The target was the flagellar secretion chaperone FliS from Arsenophonus: MNSSTVETMYAQVDIESQILNASPYQLVQILYKEALSALKRAVIFVEQNNIQQKNNAISKAIAIIGEGLNGGIDREKGGEIGENMALLYDYMIRELLHASLHNDVDRIQHVIKLLTDSAQTWAQLNDPARKSNEQ

The starting design was a 66-residue minibinder: MKKEIRKELEEMYEEIKASGDLRFTIGFFLILLLFDDAETDAEQLADRALGKRYFRAFKEEQARRQ

Folding the sequences together gives this model.
Amino acid sequence: MNSSTVETMYAQVDIESQILNASPYQLVQILYKEALSALKRAVIFVEQNNIQQKNNAISKAIAIIGEGLNGGIDREKGGEIGENMALLYDYMIRELLHASLHNDVDRIQHVIKLLTDSAQTWAQLNDPARKSNEQ
Amino acid sequence: MKKEIRKELEEMYEEIKASGDLRFTIGFFLILLLFDDAETDAEQLADRALGKRYFRAFKEEQARRQ
């Protein structure tokens, strides 16, 4: 039995099932995970002097933050907290652009921390289990 | 080939965004991320197929909601 072929079929079905059946909450959690993964890789690429892969990794993180996360925030329904998160995402993008231009690992690490904190805040505010079980 | 497939997927993405359906918009954005990370032709073709299946699911859901 061809194990490689079976693994490919399962991976393809698993990804489709995750995305197609995922709630907006789960999809946003994936966005945070992917942005953090990209930034962590960017740090490694800067340390390796791999400018092309560093640019690719930072560009991926910026796209996720600006289009995926920031575009998905309903500022009107999120109130002051939602507006503060949008401002923070804009700040993160500006920091990442500066870090990419200057290969500034410390700024990338700073954004990693901010994005981690933002993900935790977002998850707490939007957890459907906590909302449906409010007591 | 990657550029041509990317453009095909972007057209689907723009149609989903225009619909205002956040779930399908975010989901397709994730498929674009997978495609952009794909390095081999096999990965690119698999992600293209996933994008087309997801787009069909979107169109079917829109038709059902009419």

The site was a largely helical surface of FliS, where a hydrophobic patch including Ile15, Ile19, Leu20, Pro24, Leu27, Ile30, Leu31 and Ile64 lay alongside the charged Glu16, Lys60 and Glu67. The binder laid helix 2 across this patch, with helix 1 beside the target's Glu67 and helix 3 beside its Glu16. All structures and binding outcomes described here were predicted by computer, and none was measured. Each trial was built on and compared with the best design up to that point, called the reference.

Trial 1 combined Asp37Asn with Leu50Val and was predicted to impair binding. In the reference, binder Asp37 formed a salt bridge with target Lys60, and binder Leu50 rested against target Glu16. Asparagine removed the charge and valine shortened the side chain, so either could have been responsible. The variant could not be placed reliably on FliS, and the starting design remained the reference.

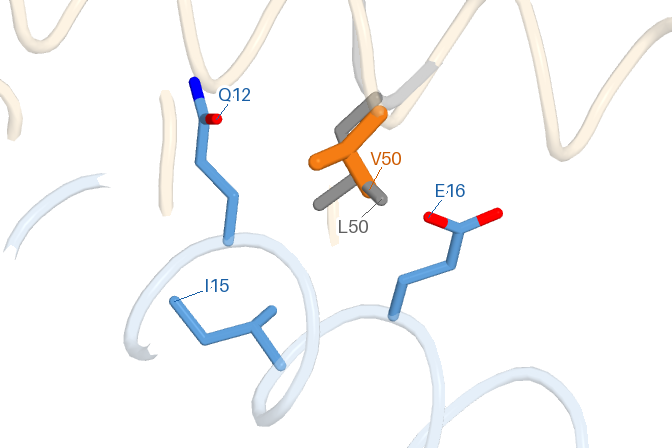
Leu50Val near target Gln12, Ile15 and Glu16, with the old side chain in gray, the new one in orange and target residues in blue. Here and below, any dashes link polar atoms that lie close in one sampled model; the text follows the consensus of the predictions, so the two can differ.

In trial 2, Tyr54Leu was predicted to be tolerated, with binding about the same. The tyrosine, on helix 3, had covered target Ile19 and Leu20. Leucine kept only Ile19, while elsewhere binder Leu22 gained contact with target Pro24. The loss and gain may have offset each other, and the change was not carried forward.

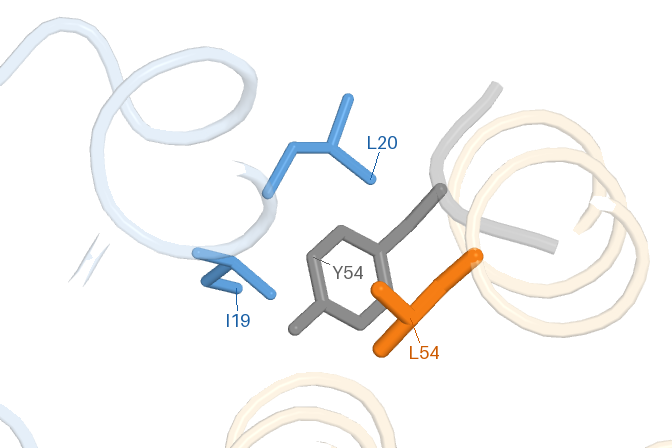
Tyr54Leu beside target Ile19 and Leu20.

Trial 3 paired Ile31Met with Leu50Tyr, and computed binding went down. Binder Ile31 had only grazed target Ile19, while Leu50 had lain against target Glu16. With no dependable model of the new complex, the loss could not be assigned to either the flexible methionine or the larger, hydroxyl-bearing tyrosine.

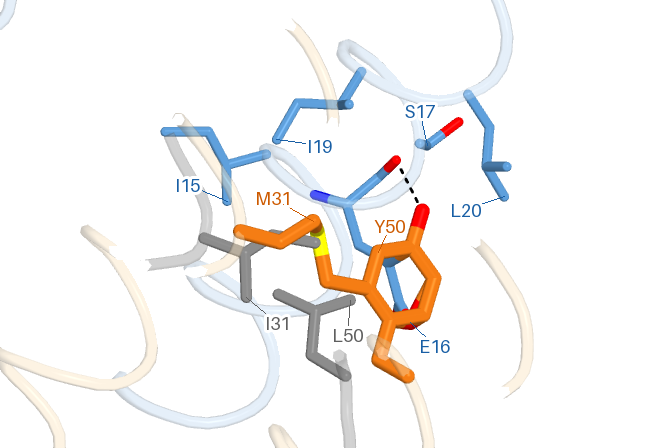
Leu50Tyr and Ile31Met with target Ile15, Glu16, Ile19 and Leu20.

Leu30Ser and Arg53Val, made together in trial 4, were expected to reduce affinity sharply. Binder Leu30 had nestled among target Ile19, Ile30 and Leu31, and binder Arg53 had formed a salt bridge with target Glu16. A small polar serine would fill that hydrophobic space poorly, and valine cannot pair with a carboxylate. Both were plausible costs, though the variant's position on FliS was uncertain.

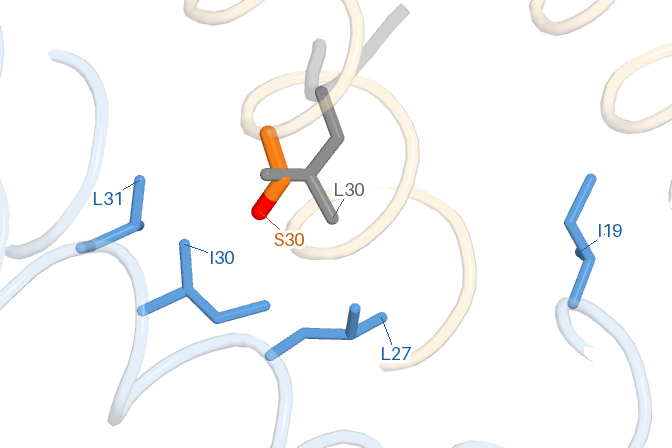
Leu30Ser among target Ile19, Leu27, Ile30 and Leu31.

In trial 5, Leu33Phe alone was predicted to be severely damaging. The leucine, on helix 2, had fitted against target Lys60 and Ile64. Phenylalanine is also hydrophobic, which suggested a problem of size or shape, perhaps a rigid ring with too little room. No reliable bound structure was available to confirm this.

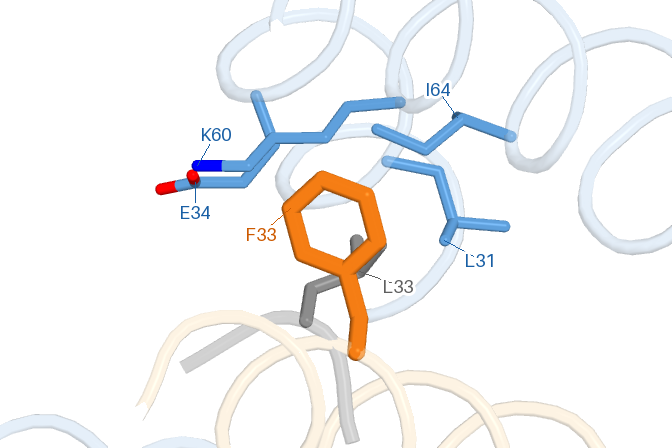
Leu33Phe with target Leu31, Glu34, Lys60 and Ile64.

Trial 6 introduced Arg23Leu and Leu30Ala, and computed binding fell steeply. Binder Arg23 had leaned on target Pro24, and Leu30 had occupied the space between target Ile19, Ile30 and Leu31. The new contacts could not be established. Alanine, like serine, probably left that space underfilled, but both changes at position 30 came with the loss of an arginine, so neither showed its own cost.

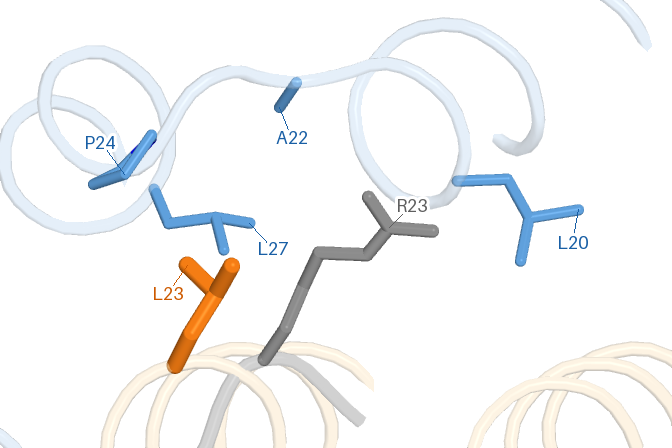
Arg23Leu near target Leu20, Ala22, Pro24 and Leu27.

In trial 7, Ile26Leu was predicted to improve binding. Isoleucine at this helix 2 position had touched target Leu27 and Leu31, whereas leucine touched Pro24 and Leu27. Binder Leu33 also lost its contact with target Lys60. Leucine has the same volume as isoleucine but branches farther from the backbone and generally suits helices better, so either fit or helix stability might explain the gain. This variant became the reference.

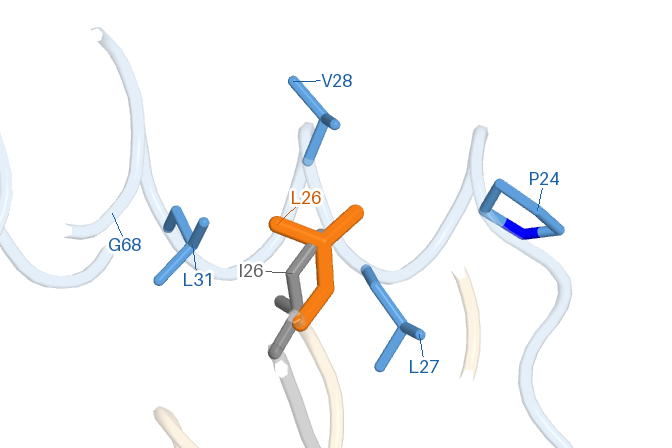
Ile26Leu with target Pro24, Leu27, Val28 and Leu31.

Leu34His, in trial 8, was expected to enhance affinity. Both the old and the new side chain lay against target Ile15, so the contacts did not explain the difference. Possibly a ring that offers both a flat face and polar atoms suited this part of helix 2. The change joined Leu26 in the reference.

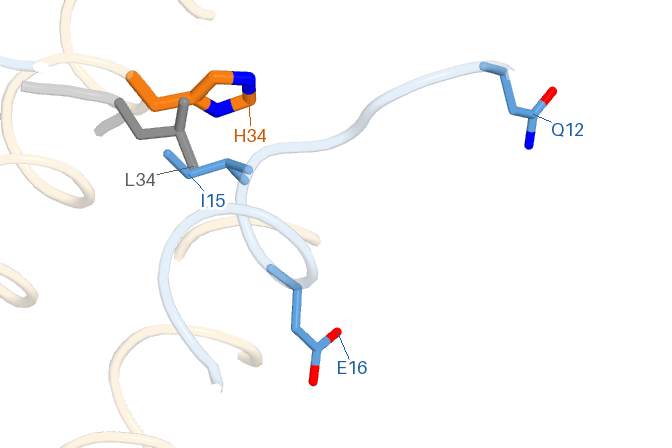
Leu34His beside target Gln12, Ile15 and Glu16.

Trial 9 tested Arg53Phe, which was predicted to impair binding greatly. The arginine's salt bridge to target Glu16 disappeared, and the phenylalanine settled against target Leu20 instead. As this was the only change, it suggested that extra hydrophobic contact here was a poor substitute for the charge pair.

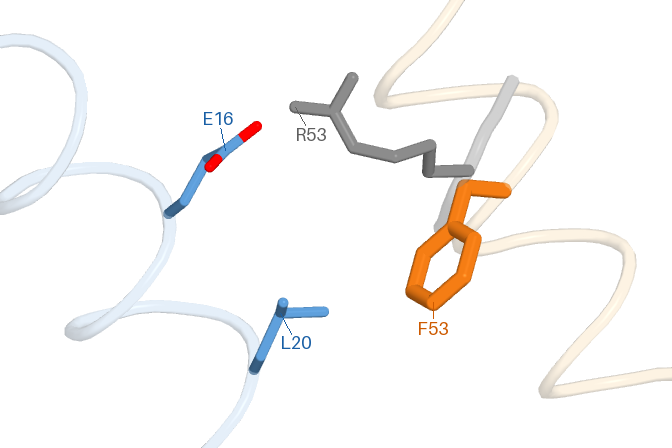
Arg53Phe with target Glu16 and Leu20.

With Leu22Trp and Leu30Phe in trial 10, computed binding went far down. Binder Leu22 had touched target Gly72, and tryptophan extended this to Pro24 and Val28. Phenylalanine at position 30 kept target Ile19 and Ile30 but lost Leu31. Hydrogen bonds also appeared between binder Arg23 and the backbone of target Ile19, and between the backbone of binder Ala46 and target Gln12. The added contacts did not make a better design, perhaps because one or both bulky rings disturbed the seating of helix 2.

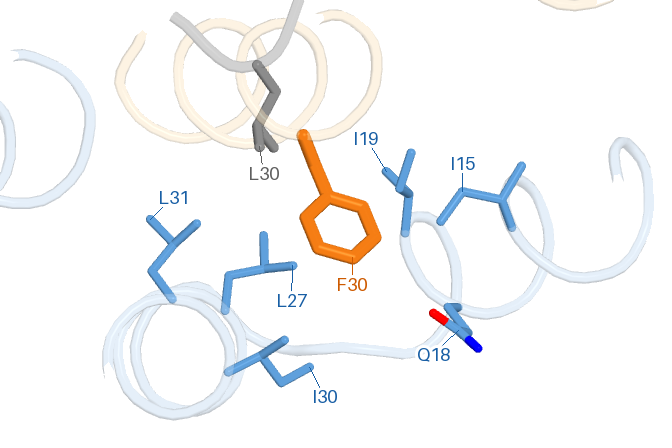
Leu30Phe among target Ile19, Leu27, Ile30 and Leu31.

Trial 11 made Arg23Leu on its own, and it was predicted to be highly damaging. In the current reference, the arginine hydrogen-bonded to the backbone of target Leu20 and Ala22 as well as resting on Pro24. Leucine preserved only the Pro24 contact. Its side chain cannot donate hydrogen bonds, so the loss of those backbone links was the likely cause.

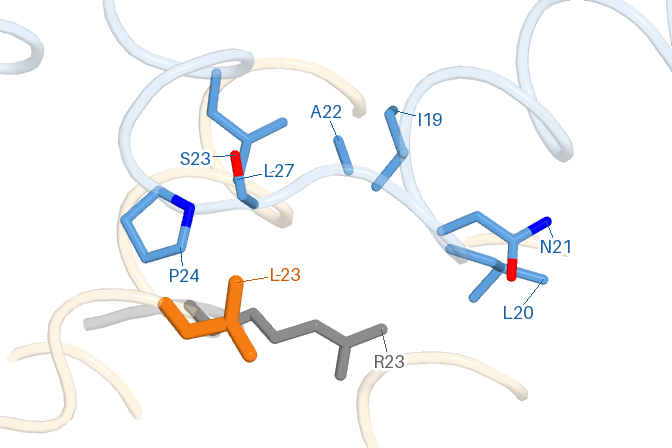
Arg23Leu beside the target stretch from Ile19 to Pro24, with Leu27.

In trial 12, Leu50Asn was expected to reduce affinity. Asparagine stayed against target Glu16, as leucine had, and the model added contacts from binder Leu26 to target Pro24 and from binder Arg53 to Glu16. Nothing in these contacts accounted for the decline, although a smaller, polar side chain may have buried less nonpolar surface.

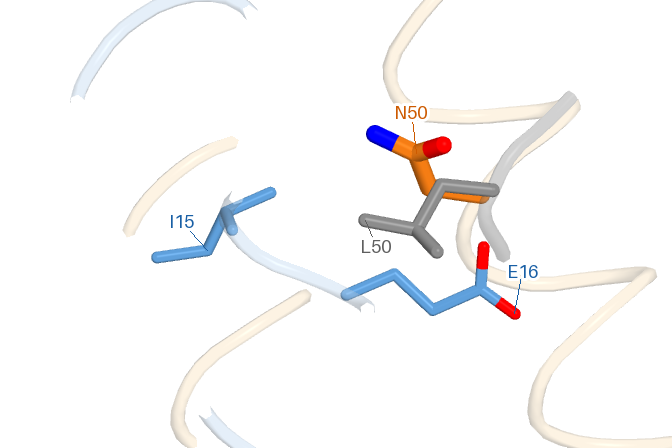
Leu50Asn next to target Ile15 and Glu16.

Trial 13 combined Leu22Pro with Leu50Lys, and computed binding dropped. Proline gave up the leucine's contact with target Gly72 and might also have altered the local backbone of helix 2. Lysine lay against target Glu16 but formed no salt bridge despite its opposite charge. The effects of the two changes could not be separated.

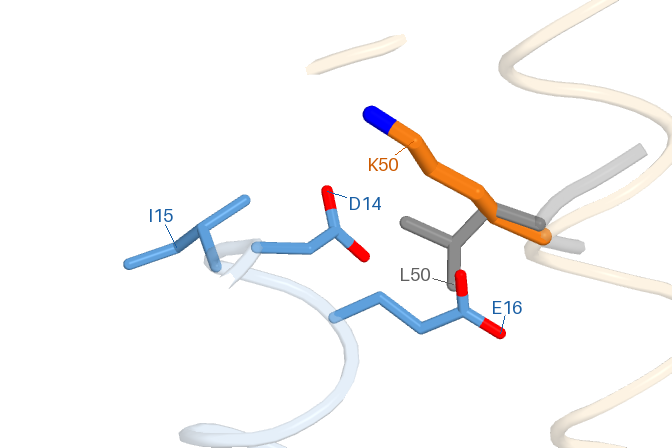
Leu50Lys near target Asp14, Ile15 and Glu16.

Tyr54Leu returned in trial 14, now alongside binder Leu26 and His34, and was predicted to impair binding. In this reference the tyrosine touched target Ile19, and leucine traded that contact for Leu20. The same change had been neutral in trial 2, where Ile19 was retained, so contact with Ile19 may have been what mattered. The effect of a change could evidently depend on the rest of the binder.

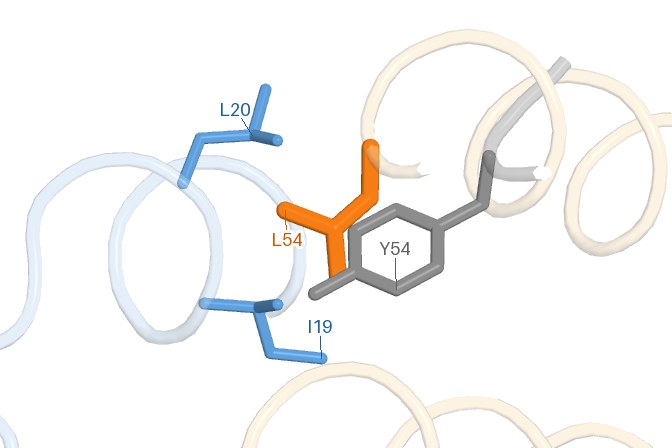
Tyr54Leu with target Ile19 and Leu20.

Tyr13Phe and Arg53Ala, in trial 15, were expected to reduce affinity substantially. The first removed the hydroxyl from a tyrosine that had hydrogen-bonded to target Glu67, and the second removed the charge that paired with target Glu16. The resulting complex was too uncertain to interpret. Given trial 9, losing Arg53 might have been enough, leaving the value of the hydroxyl unresolved.

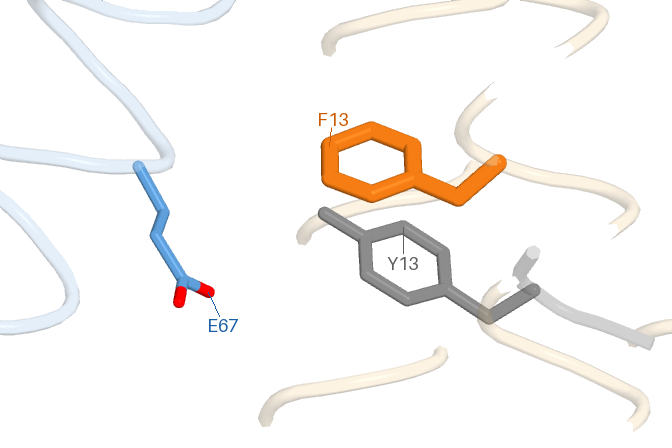
Tyr13Phe beside target Glu67.

In trial 16, Phe29Asn sent computed binding sharply down. The phenylalanine had stretched from helix 2 across target Leu31, Ile64, Glu67 and Gly68. Glycine leaves a hollow on a helix surface that a flat ring can cover, and a short polar asparagine probably could neither fill it nor shield the neighboring hydrophobic residues. No trustworthy placement emerged for the variant.

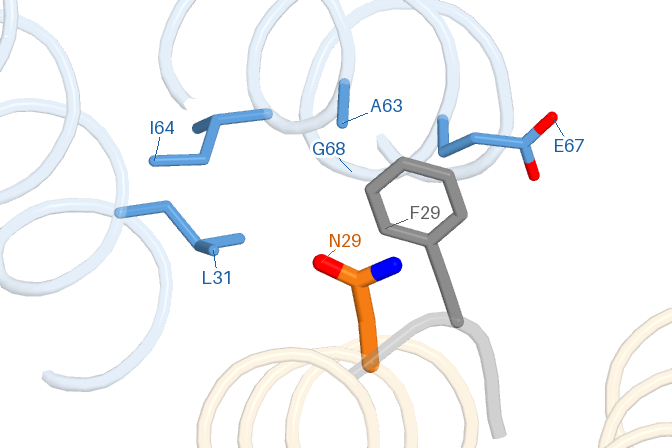
Phe29Asn with target Leu31, Ala63, Ile64, Glu67 and Gly68.

Trial 17 paired Glu10Arg with Leu50Phe and was predicted to be advantageous. Binder Glu10, on helix 1, had made no consistent contact, whereas arginine formed a salt bridge with target Glu67. Phenylalanine kept the leucine's contact with target Glu16 and reached Ile19 and Leu20 as well. Binder Leu26 also gained target Val28, and binder Ala46 met target Gln12.

Against these gains, binder Tyr13 lost its hydrogen bond to target Glu67, binder Glu14 came close to that same negative charge, and binder Ile31 lost touch with target Ile19. The new charge pair, the broader hydrophobic coverage or both presumably outweighed these costs. Neither change was tested alone, and both passed into the reference.

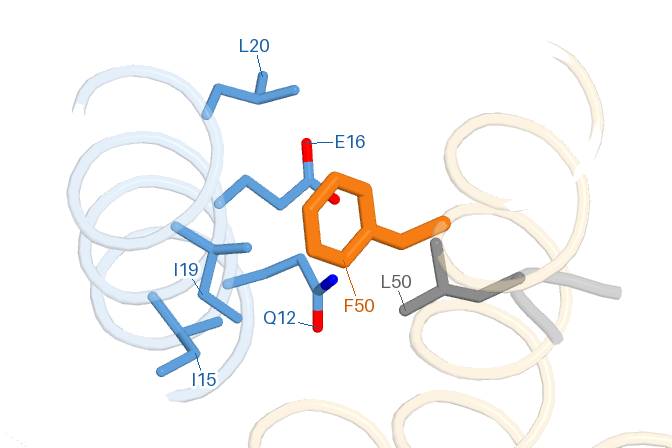
Leu50Phe with target Gln12, Ile15, Glu16, Ile19 and Leu20.

Gly27Phe, in trial 18, was predicted to impair binding severely. The glycine had only brushed target Ile19 and Leu27. Phenylalanine pressed against target Met9, Gln18 and Leu27, and the binder shifted on the site. Its Leu22, Arg23 and Phe24 picked up contacts with target Pro24, Ala22 and Ile19, respectively, while its Leu26, Leu30 and His34 lost target Val28, Ile19 and Ile15. The absence of a side chain at position 27 had probably allowed helix 2 to sit close to FliS.

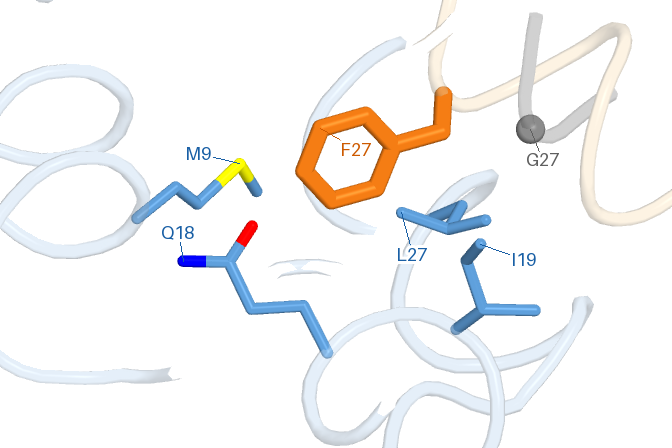
Gly27Phe among target Met9, Gln18, Ile19 and Leu27.

In trial 19, Asp47Pro left computed binding essentially unchanged. The aspartate, on helix 3, had made only glancing contact with target Gln12, and proline had no lasting contact with FliS. Proline often disrupts helices, but this peripheral position apparently accommodated it. The change was not kept.

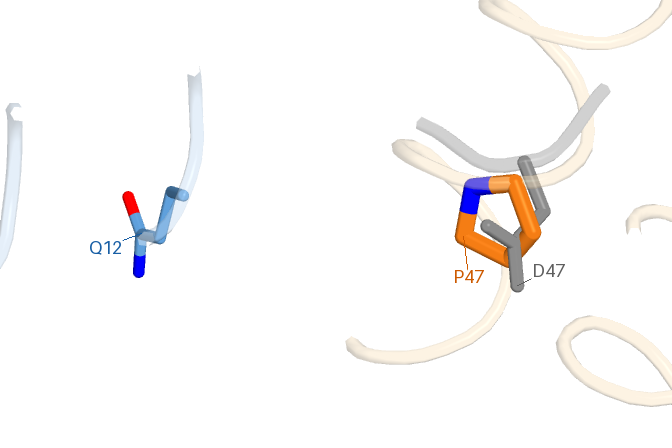
Asp47Pro near target Gln12.

The best design overall came from trial 17. It carried Glu10Arg, Ile26Leu, Leu34His and Leu50Phe, and was predicted to bind far better than the starting design.

Its sequence was: MKKEIRKELREMYEEIKASGDLRFTLGFFLILLHFDDAETDAEQLADRAFGKRYFRAFKEEQARRQ

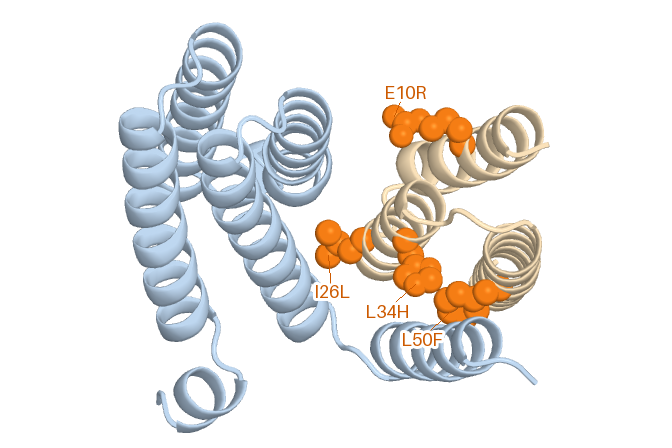
The whole final complex, with FliS in pale blue, the binder in pale orange and the side chains that differ from the start as orange spheres.

Taken together, the predictions favored a binder whose helix 2 closely matched the shape of the hydrophobic patch on FliS. That meant leucine at position 26 against target Pro24, Leu27 and Val28, phenylalanine at 29 over target Leu31, Ile64 and Gly68, leucine at 33 against target Ile64, and histidine at 34 against target Ile15, with glycine at 27 leaving room for a close approach. Leucine also appeared to suit position 30, among target Ile19, Ile30 and Leu31, although every replacement there came with a second change. On helix 3, the favored design covered target Ile19 and Leu20 with the aromatic rings of Phe50 and Tyr54.

Around this core, the predictions favored arginine at binder position 23, hydrogen-bonding to the backbone of target Leu20 and Ala22, and at 53, pairing with target Glu16. Support for binder Arg10 opposite target Glu67, for binder Asp37 opposite target Lys60, and for Phe50 itself rested on paired changes. The predictions argued against bulky rings at binder positions 27 and 33, small polar side chains at 29 and 50, and hydrophobic replacements for Arg23 or Arg53, even where the new side chain still touched the target.